A nanobody on a family 2 glycosyltransferase domain from Bacillota

What is the target? It is a glycosyltransferase family 2 protein from Bacillota, and the sequence shown may be one domain of it. Enzymes of this family move sugar units from activated donors onto acceptor molecules.

Target sequence: MITSIVVLTYNELDKTKQCIDSLYKHTKRDDYELIIVDNGSSDGTKAYIQSLSDVIFIDNEKNQGFAKGCNQGLNVATGADVLFLNNDTVLTPNWLEPLRKALHETDQVAW

What does the site look like? The nanobody faces a mixed patch. Strand residues E33, I35, I56, F57, I58 and D59 lie in it, with helix residues R29, D30, Q50, N75 and V76 and loop residues I2, D54, V55, A77 and T78. So there is a greasy centre (I56, F57, I58, V76), acidic groups (E33, D54, D59), and backbone that can take part in hydrogen bonds.

What is the starting binder? It is a single-domain antibody (VHH), numbered here sequentially along the chain.

Starting design: QVQLQQSGGGLVQAGGSLRLSCAASGRPRYLIVMGWFRQAPGKEREFVGGIIRRQGSITYADSVRGRFTISRDDAKATVYLQMNSLKPEDTAVYYCATSNSFKSFDDEEDYKIWGQGTQVTVSS

Structure prediction before any mutation:
Amino acid sequence: MITSIVVLTYNELDKTKQCIDSLYKHTKRDDYELIIVDNGSSDGTKAYIQSLSDVIFIDNEKNQGFAKGCNQGLNVATGADVLFLNNDTVLTPNWLEPLRKALHETDQVAW
Amino acid sequence: QVQLQQSGGGLVQAGGSLRLSCAASGRPRYLIVMGWFRQAPGKEREFVGGIIRRQGSITYADSVRGRFTISRDDAKATVYLQMNSLKPEDTAVYYCATSNSFKSFDDEEDYKIWGQGTQVTVSS
């Protein structure tokens, strides 16, 4: 089972580096696919993303807004679930398991 | 490392149909886009059509819209180009191409991995 993790970026390279480093450090690589939607960065963020191995990169020329960027990531996601991760997040050990459990229980909650 | 293996193609009479296949091997899970390009003798390579994986868009060059259809089989990691109502002008070497990044459908510089090409010849 794969979780699709979608990160929107627009500048703020240092925050994005910190976020992605913590993701790689604290998340088993086989548990997720990483989708990065860059919304027209000009601060070296695109070059950084291009240097990453095994990521999906949606390379927008201009900022198309939060909702459209999220939809772009969602439309290419293949995971059993999708998590939107802010680029200013610093992840901690074992962060993903509780969230995946909550998402699956939500799928089971029918009215 | 991902490789693209093309199949299909060959000789067909005008008005006929062919289906081209493009199968990805290796670790294709990071491939987001598949594009089809063609190059006729003495001409530049041109975009034919493309598809983004999953719920993504499909687009076609104007010259083939309505005659060509792109489809996929995710279990086989394969994309197809169904070519109907073929014309002598469709004679070309057809290439599939893919990338882990998406910027545009029709710029060949945006594609990182290319298939070997397959000849399509349409006789009048």

How does it hold on? In the model, CDR1 places Y30 against target D54 and V55, and I32 against I56. In CDR2, R53 forms a salt bridge with E33 and its side chain hydrogen-bonds to the backbone of V76, while the R54 side chain does the same with the backbone of A77. In CDR3, N100 and F102 pair backbone to backbone with the target strand at F57 and D59, the N100 side chain also hydrogen-bonds to the backbone of V55, S101 lies against F57, and K103 lies against D59.

How far can these answers be trusted? Structures and outcomes alike are computed, and none has been measured. Each candidate is compared with the running best, which at first is the starting design.

1. What does I52L/S101Q do, with one change in CDR2 and the other in CDR3?
Prediction: the pair is predicted to boost binding, and both changes are carried forward. I52 only grazes target V76, and L52 has no lasting contact at all. At 101, serine and glutamine both rest on target F57. R53 also gains contact with I56. Glutamine's longer side chain may cover more of F57, but the two changes came together, so neither can be given the credit.

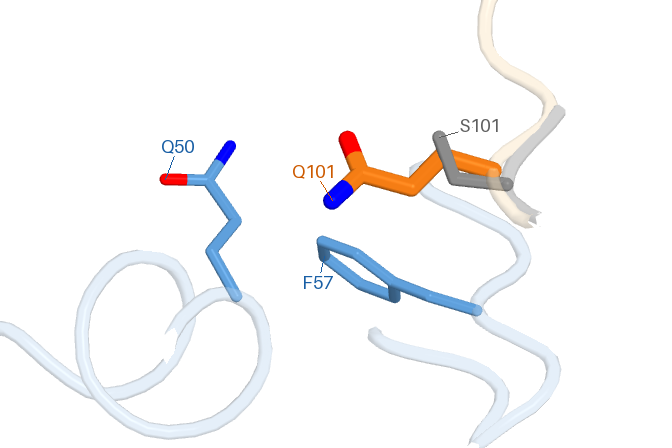
Close-up of S101Q with target residues Q50 and F57; the old side chain is gray, the new one orange and the target blue. The close-ups each come from a single predicted structure, whose polar contacts are dashed; the text goes by what most predictions agree on, which may be fewer bonds.

2. What if the CDR2 arginine is cut short, R53S?
Prediction: this candidate is expected to be a far weaker binder, so the running best stays. R53 bridges to target E33, hydrogen-bonds to the backbone of V76 and lies along I56, V76 and T78. S53 keeps none of this. Nearby, R54 loses its hydrogen bond to the A77 backbone. The likely reason is simple: serine has no charge to offer E33 and is too short to replace the arginine's reach.

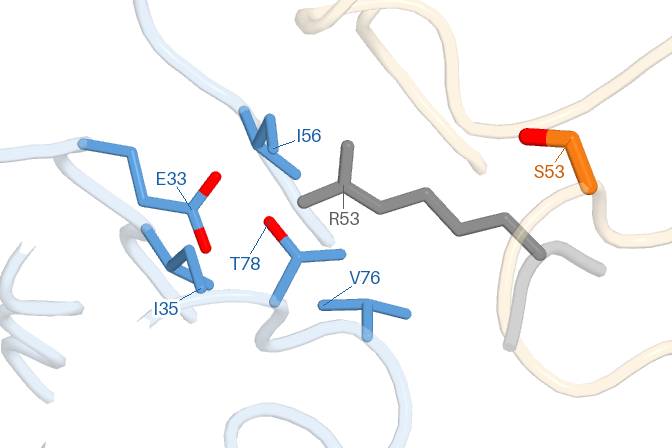
Close-up of R53S with target residues E33, I35, I56, V76 and T78.

3. Can a greasy side chain stand in for that arginine, in R27Y/R53I?
Prediction: the double change is predicted to bind worse, and it is dropped. R27, in CDR1, only brushes target D54, and Y27 finds no steady partner. I53 also has none, so the contacts of R53 with E33, I56, V76 and T78 disappear. The neighbouring R54 takes over the salt bridge with E33 and the hydrogen bond to the V76 backbone, but gives up its own bond to A77. Isoleucine carries no charge for E33, which may explain part of the loss, though R27Y could contribute too.

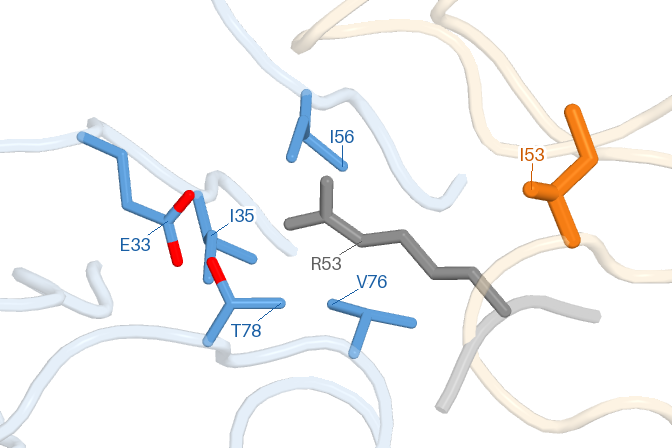
Close-up of R53I with target residues E33, I35, I56, V76 and T78.

4. Does CDR1 need its tyrosine, or will Y30L do?
Prediction: the change is predicted to be neutral, and the running best is kept. Y30 rests on target D54 and I56; L30 rests on D54 and V55 instead. R53 loses its contact with I56 along the way. Leucine can still offer a nonpolar surface here, which may be enough to hold the balance.

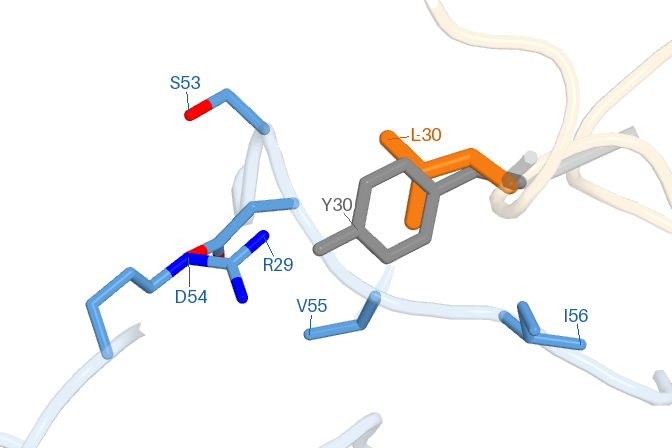
Close-up of Y30L with target residues R29, S53, D54, V55 and I56.

5. What follows from R54Q/F102L, one change in CDR2 and one in CDR3?
Prediction: the pair is predicted to diminish binding greatly, and neither change is kept. In the running best, R54 touches target V76 and hydrogen-bonds to the backbone of A77, while F102 pairs through its backbone with F57 and D59. For the new side chains the model gives no placement that can be relied on, so the contacts cannot explain the drop or say which change matters more.

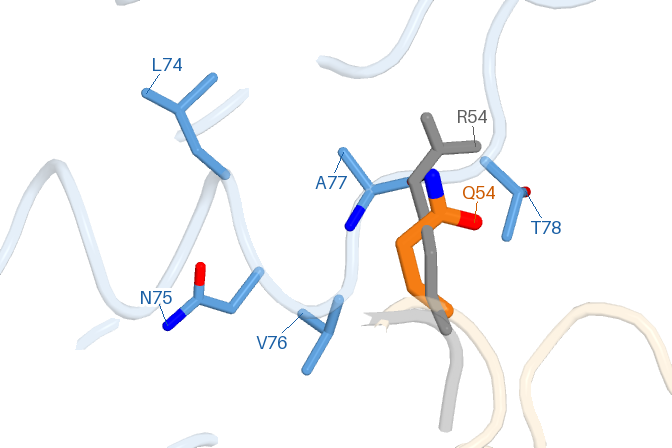
Close-up of R54Q with target residues L74, N75, V76, A77 and T78.

6. Is a larger aromatic ring acceptable in CDR3, in R27Y/F102W?
Prediction: this combination is expected to be a much weaker binder, and the running best is unchanged. W102 keeps the backbone pairing with target F57 and D59, and Y27 again lacks a steady contact. The visible losses lie elsewhere: R53 no longer bridges to E33, and I32 lets go of I58 and V76. The binder's R29 gains a hydrogen bond to T78. Tryptophan's extra bulk may disturb the surroundings, but R27Y came with it and may share the blame.

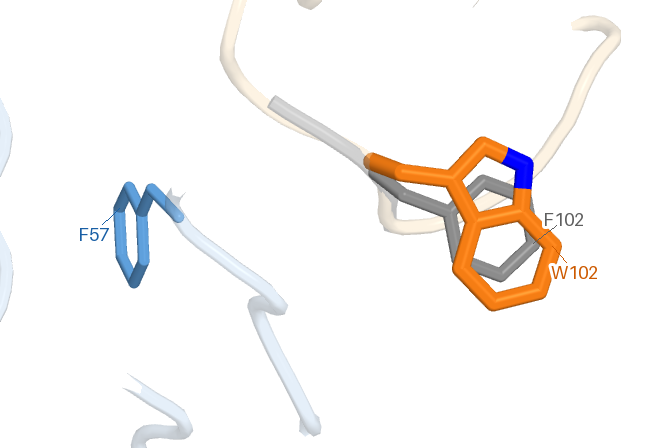
Close-up of F102W with target residue F57.

7. What happens at the edge of CDR2 with Q55T?
Prediction: the change is predicted to be strongly deleterious, and it is not adopted. Q55 pairs backbone to backbone with target N75, whereas T55 only grazes that residue. R53 also loses its contacts with I56 and V76, while Y30 gains one with V55. Threonine has a backbone too, so the lost pairing probably reflects a shift of the loop; its smaller side chain may be what allows that shift.

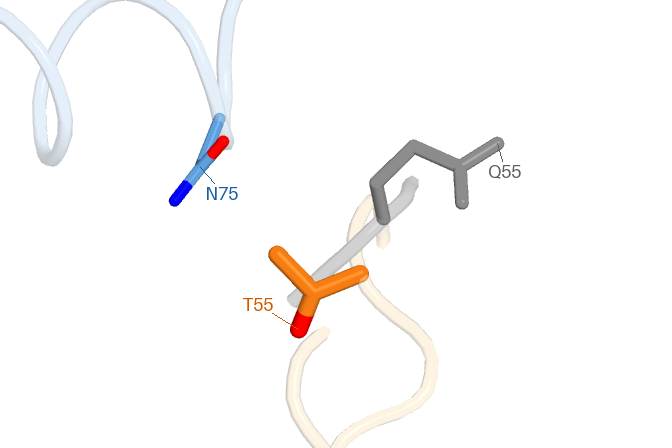
Close-up of Q55T with target residue N75.

8. With glutamine now at 101 in CDR3, what does Q101I do?
Prediction: binding is predicted to be better, and I101 joins the running best. Both side chains lie against target F57, so the list of partners does not change. What changes is polarity. A plausible reason is that isoleucine can sit on the aromatic F57 without an amide group that must be kept satisfied.

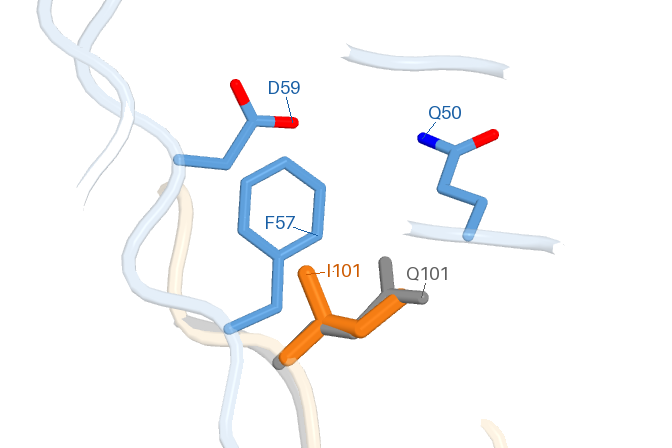
Close-up of Q101I with target residues Q50, F57 and D59.

9. How does the interface take G56E/K103A, changes in CDR2 and CDR3?
Prediction: this candidate is predicted to bind far worse, and both changes are discarded. G56 only skims target N75, and E56 has no steady contact. At 103, lysine and alanine both touch D59, but alanine brings no positive charge to that acidic residue. R53 also loses I56 and V76, while Y30 gains V55. The missing charge is a reasonable suspect, yet the new glutamate may be equally to blame.

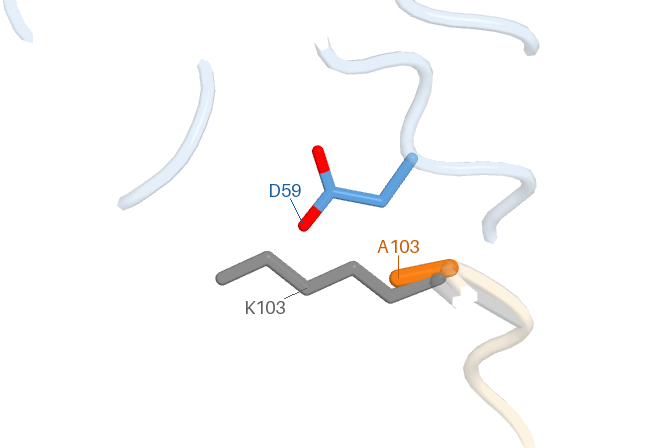
Close-up of K103A with target residue D59.

10. Does the shape of the greasy residue in CDR1 matter, as in I32L?
Prediction: the change is predicted to be beneficial, so L32 is carried forward in the running best. I32 lies against target I56, I58 and V76; L32 keeps I56 and V76 but gives up I58. R53 gains contact with T78. Leucine is as nonpolar as isoleucine and differs only in shape, so a better fit is possible, but the contacts alone do not account for the gain.

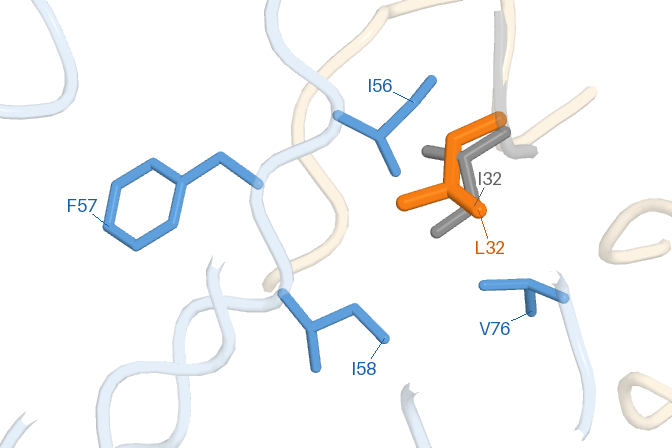
Close-up of I32L with target residues I56, F57, I58 and V76.

11. What about L32M/N100A, which alters CDR1 and CDR3 together?
Prediction: the pair is expected to be a far weaker binder, and the running best stands. Before the change, L32 covers target I56 and V76, and N100 hydrogen-bonds through its side chain to the V55 backbone while pairing through its own backbone with F57. Neither new residue is placed with confidence. Alanine cannot form the side-chain hydrogen bond, which may be part of the cause, but the two changes are not separated.

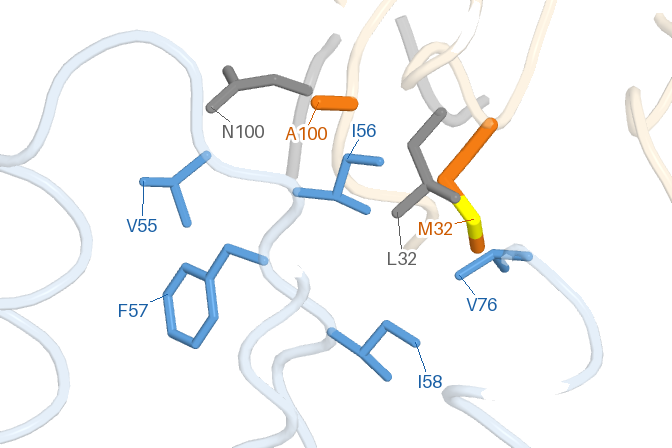
Close-up of L32M and N100A with target residues V55, I56, F57, I58 and V76.

12. Is the hydroxyl of the CDR1 tyrosine needed, as tested by Y30F?
Prediction: little difference is predicted, and the running best is retained. Y30 touches target D54, V55 and I56, while F30 keeps only D54. Losing two neighbours and a hydroxyl at no predicted cost suggests that this position contributes little to binding.

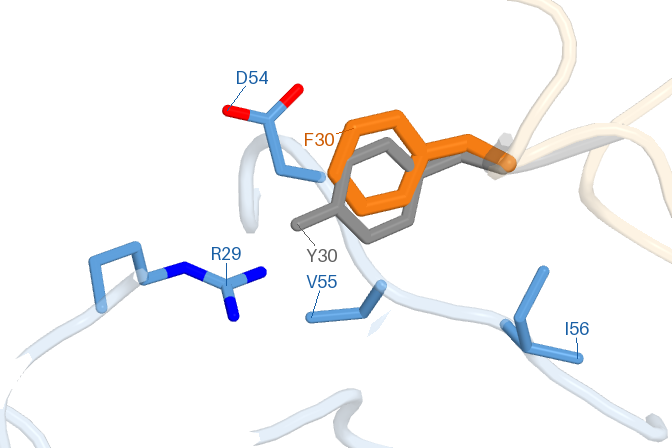
Close-up of Y30F with target residues R29, D54, V55 and I56.

13. What does F102L do in CDR3 when it is the only change?
Prediction: on its own it is predicted to diminish binding greatly, and F102 stays. The backbone pairing with target F57 and D59 is the same before and after, so the contacts do not explain the result. What is lost is the aromatic ring, and the ring may matter indirectly, perhaps by supporting the loop.

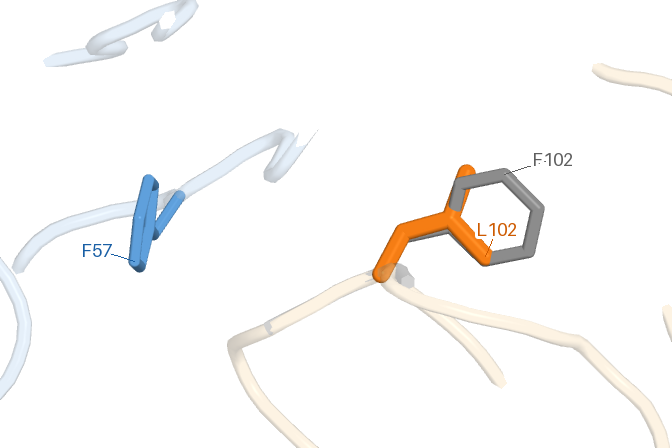
Close-up of F102L with target residue F57.

14. Can CDR1 carry an aromatic residue at 32, as in L32Y?
Prediction: this candidate is predicted to bind far worse, and L32 remains. Tyrosine still touches target I56 and V76, but the arginines beside it trade roles. R54 takes the salt bridge with E33, the contact with I56 and the hydrogen bond to the V76 backbone, and R53 loses all three. Tyrosine is larger than leucine and carries a polar hydroxyl, so it may crowd this greasy spot.

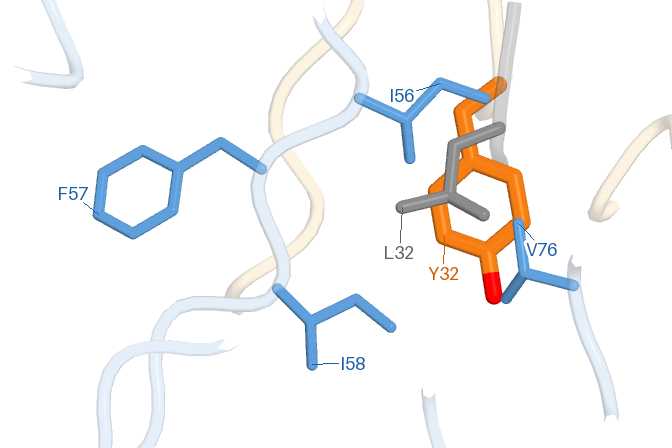
Close-up of L32Y with target residues I56, F57, I58 and V76.

15. Must residue 101 in CDR3 be fully greasy, or is I101T tolerated?
Prediction: the change is predicted to be neutral, and I101 is kept. Both side chains rest on target F57. Threonine is close to isoleucine in shape and only mildly polar, which may be why the swap costs nothing noticeable.

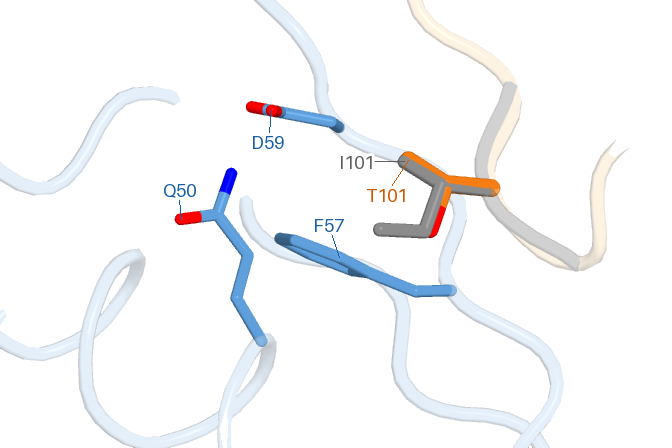
Close-up of I101T with target residues Q50, F57 and D59.

16. How small can residue 30 in CDR1 become, as in Y30T?
Prediction: binding is expected to stay about the same, and the running best does not change. T30 still reaches target D54, V55 and I56. The binder's own R29 now forms a salt bridge with D54, but it also comes near the target's R29, a like charge. That attraction and repulsion may roughly cancel.

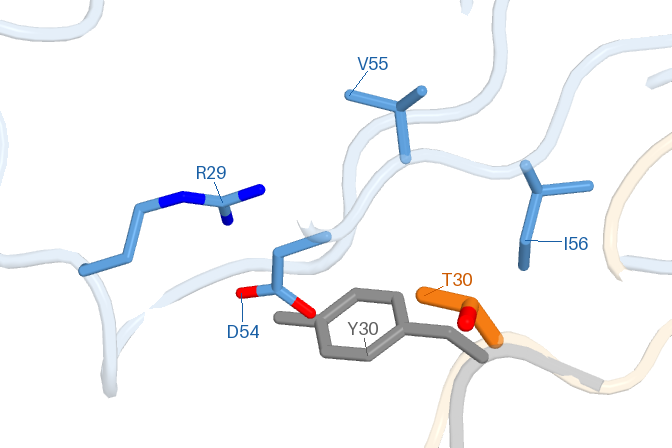
Close-up of Y30T with target residues R29, D54, V55 and I56.

17. What does N100L, a single change in CDR3, reveal about the asparagine?
Prediction: it is predicted to be strongly deleterious, and N100 is kept. L100 still pairs through its backbone with target F57, but the side-chain hydrogen bond to the V55 backbone is gone. Leucine's side chain cannot form hydrogen bonds, which offers a direct explanation for the loss.

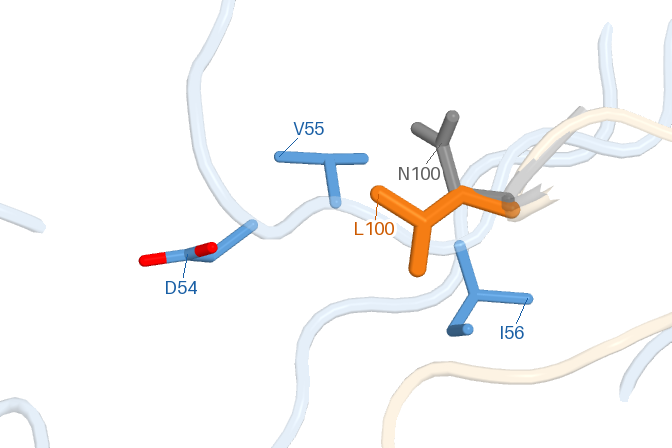
Close-up of N100L with target residues D54, V55 and I56.

18. Does the binder's CDR1 arginine at 29 earn its place, judging by R29Q?
Prediction: the swap is predicted to make no real difference, and R29 is left in place. The binder's R29 only grazes target I2, R29, D30 and I56, and Q29 only grazes I56. With so little contact either way, there is little to lose by removing the charge.

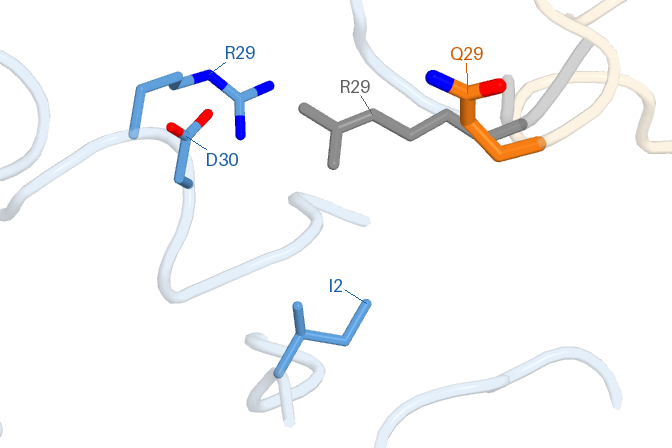
Close-up of R29Q with target residues I2, R29 and D30.

Which design comes out best? It is candidate 10, which differs from the starting design by I32L, I52L and S101I and is predicted to bind far better than it. Its modelled interface is confident, with R53 still bridging to target E33, L32 on I56 and V76, and I101 on F57.

Final design: QVQLQQSGGGLVQAGGSLRLSCAASGRPRYLLVMGWFRQAPGKEREFVGGILRRQGSITYADSVRGRFTISRDDAKATVYLQMNSLKPEDTAVYYCATSNIFKSFDDEEDYKIWGQGTQVTVSS

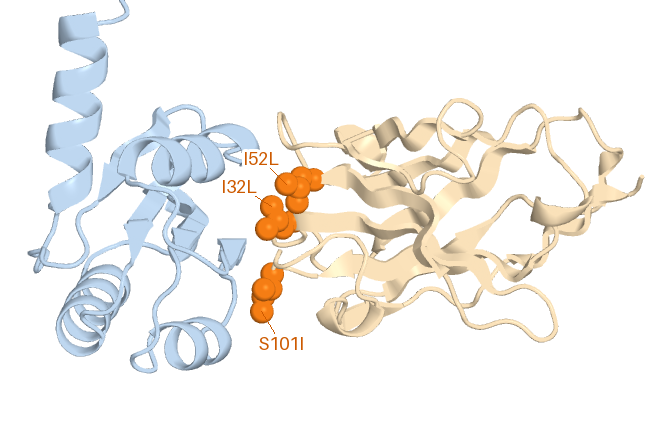
The whole final complex, with the target pale blue, the binder pale orange and the side chains that differ from the start shown as orange spheres.

What does this target want from a binder?

The predictions favor a positive charge facing target E33. R53 provides it, along with a hydrogen bond to the V76 backbone. Serine there is predicted to be far worse, and isoleucine, tested together with R27Y, also worse. R54 looks useful beside it, bonding to the A77 backbone, but it was changed only alongside F102L, so its own weight is unknown. Q55 is worth keeping, since threonine is predicted to cost a great deal as the backbone pairing with N75 disappears.

Against I56 and V76, the predictions favor a compact, greasy residue at 32. Leucine does better than isoleucine, and tyrosine does much worse. Methionine was tried only with N100A, so its case is open.

In CDR3, the backbone pairing with F57 and D59 is not enough by itself. N100 needs a side chain that can hydrogen-bond to the V55 backbone, and leucine fails there. F102 is best left alone: leucine is predicted to be far worse with the pairing intact, and tryptophan did poorly in company with R27Y. At 101, on F57, isoleucine is favored over glutamine, and threonine serves about as well. Keeping K103 near D59 is prudent, though its removal was tested only together with G56E.

Other places are more forgiving. Position 30 accepts tyrosine, leucine, phenylalanine or threonine with little predicted change, and position 29 accepts arginine or glutamine. The separate effects of changes at 27, 52 and 56 remain unknown. What the predictions advise against is removing the charge at 53, putting a bulky aromatic at 32, or replacing the side chains of N100 and F102 merely because their backbone contacts would survive.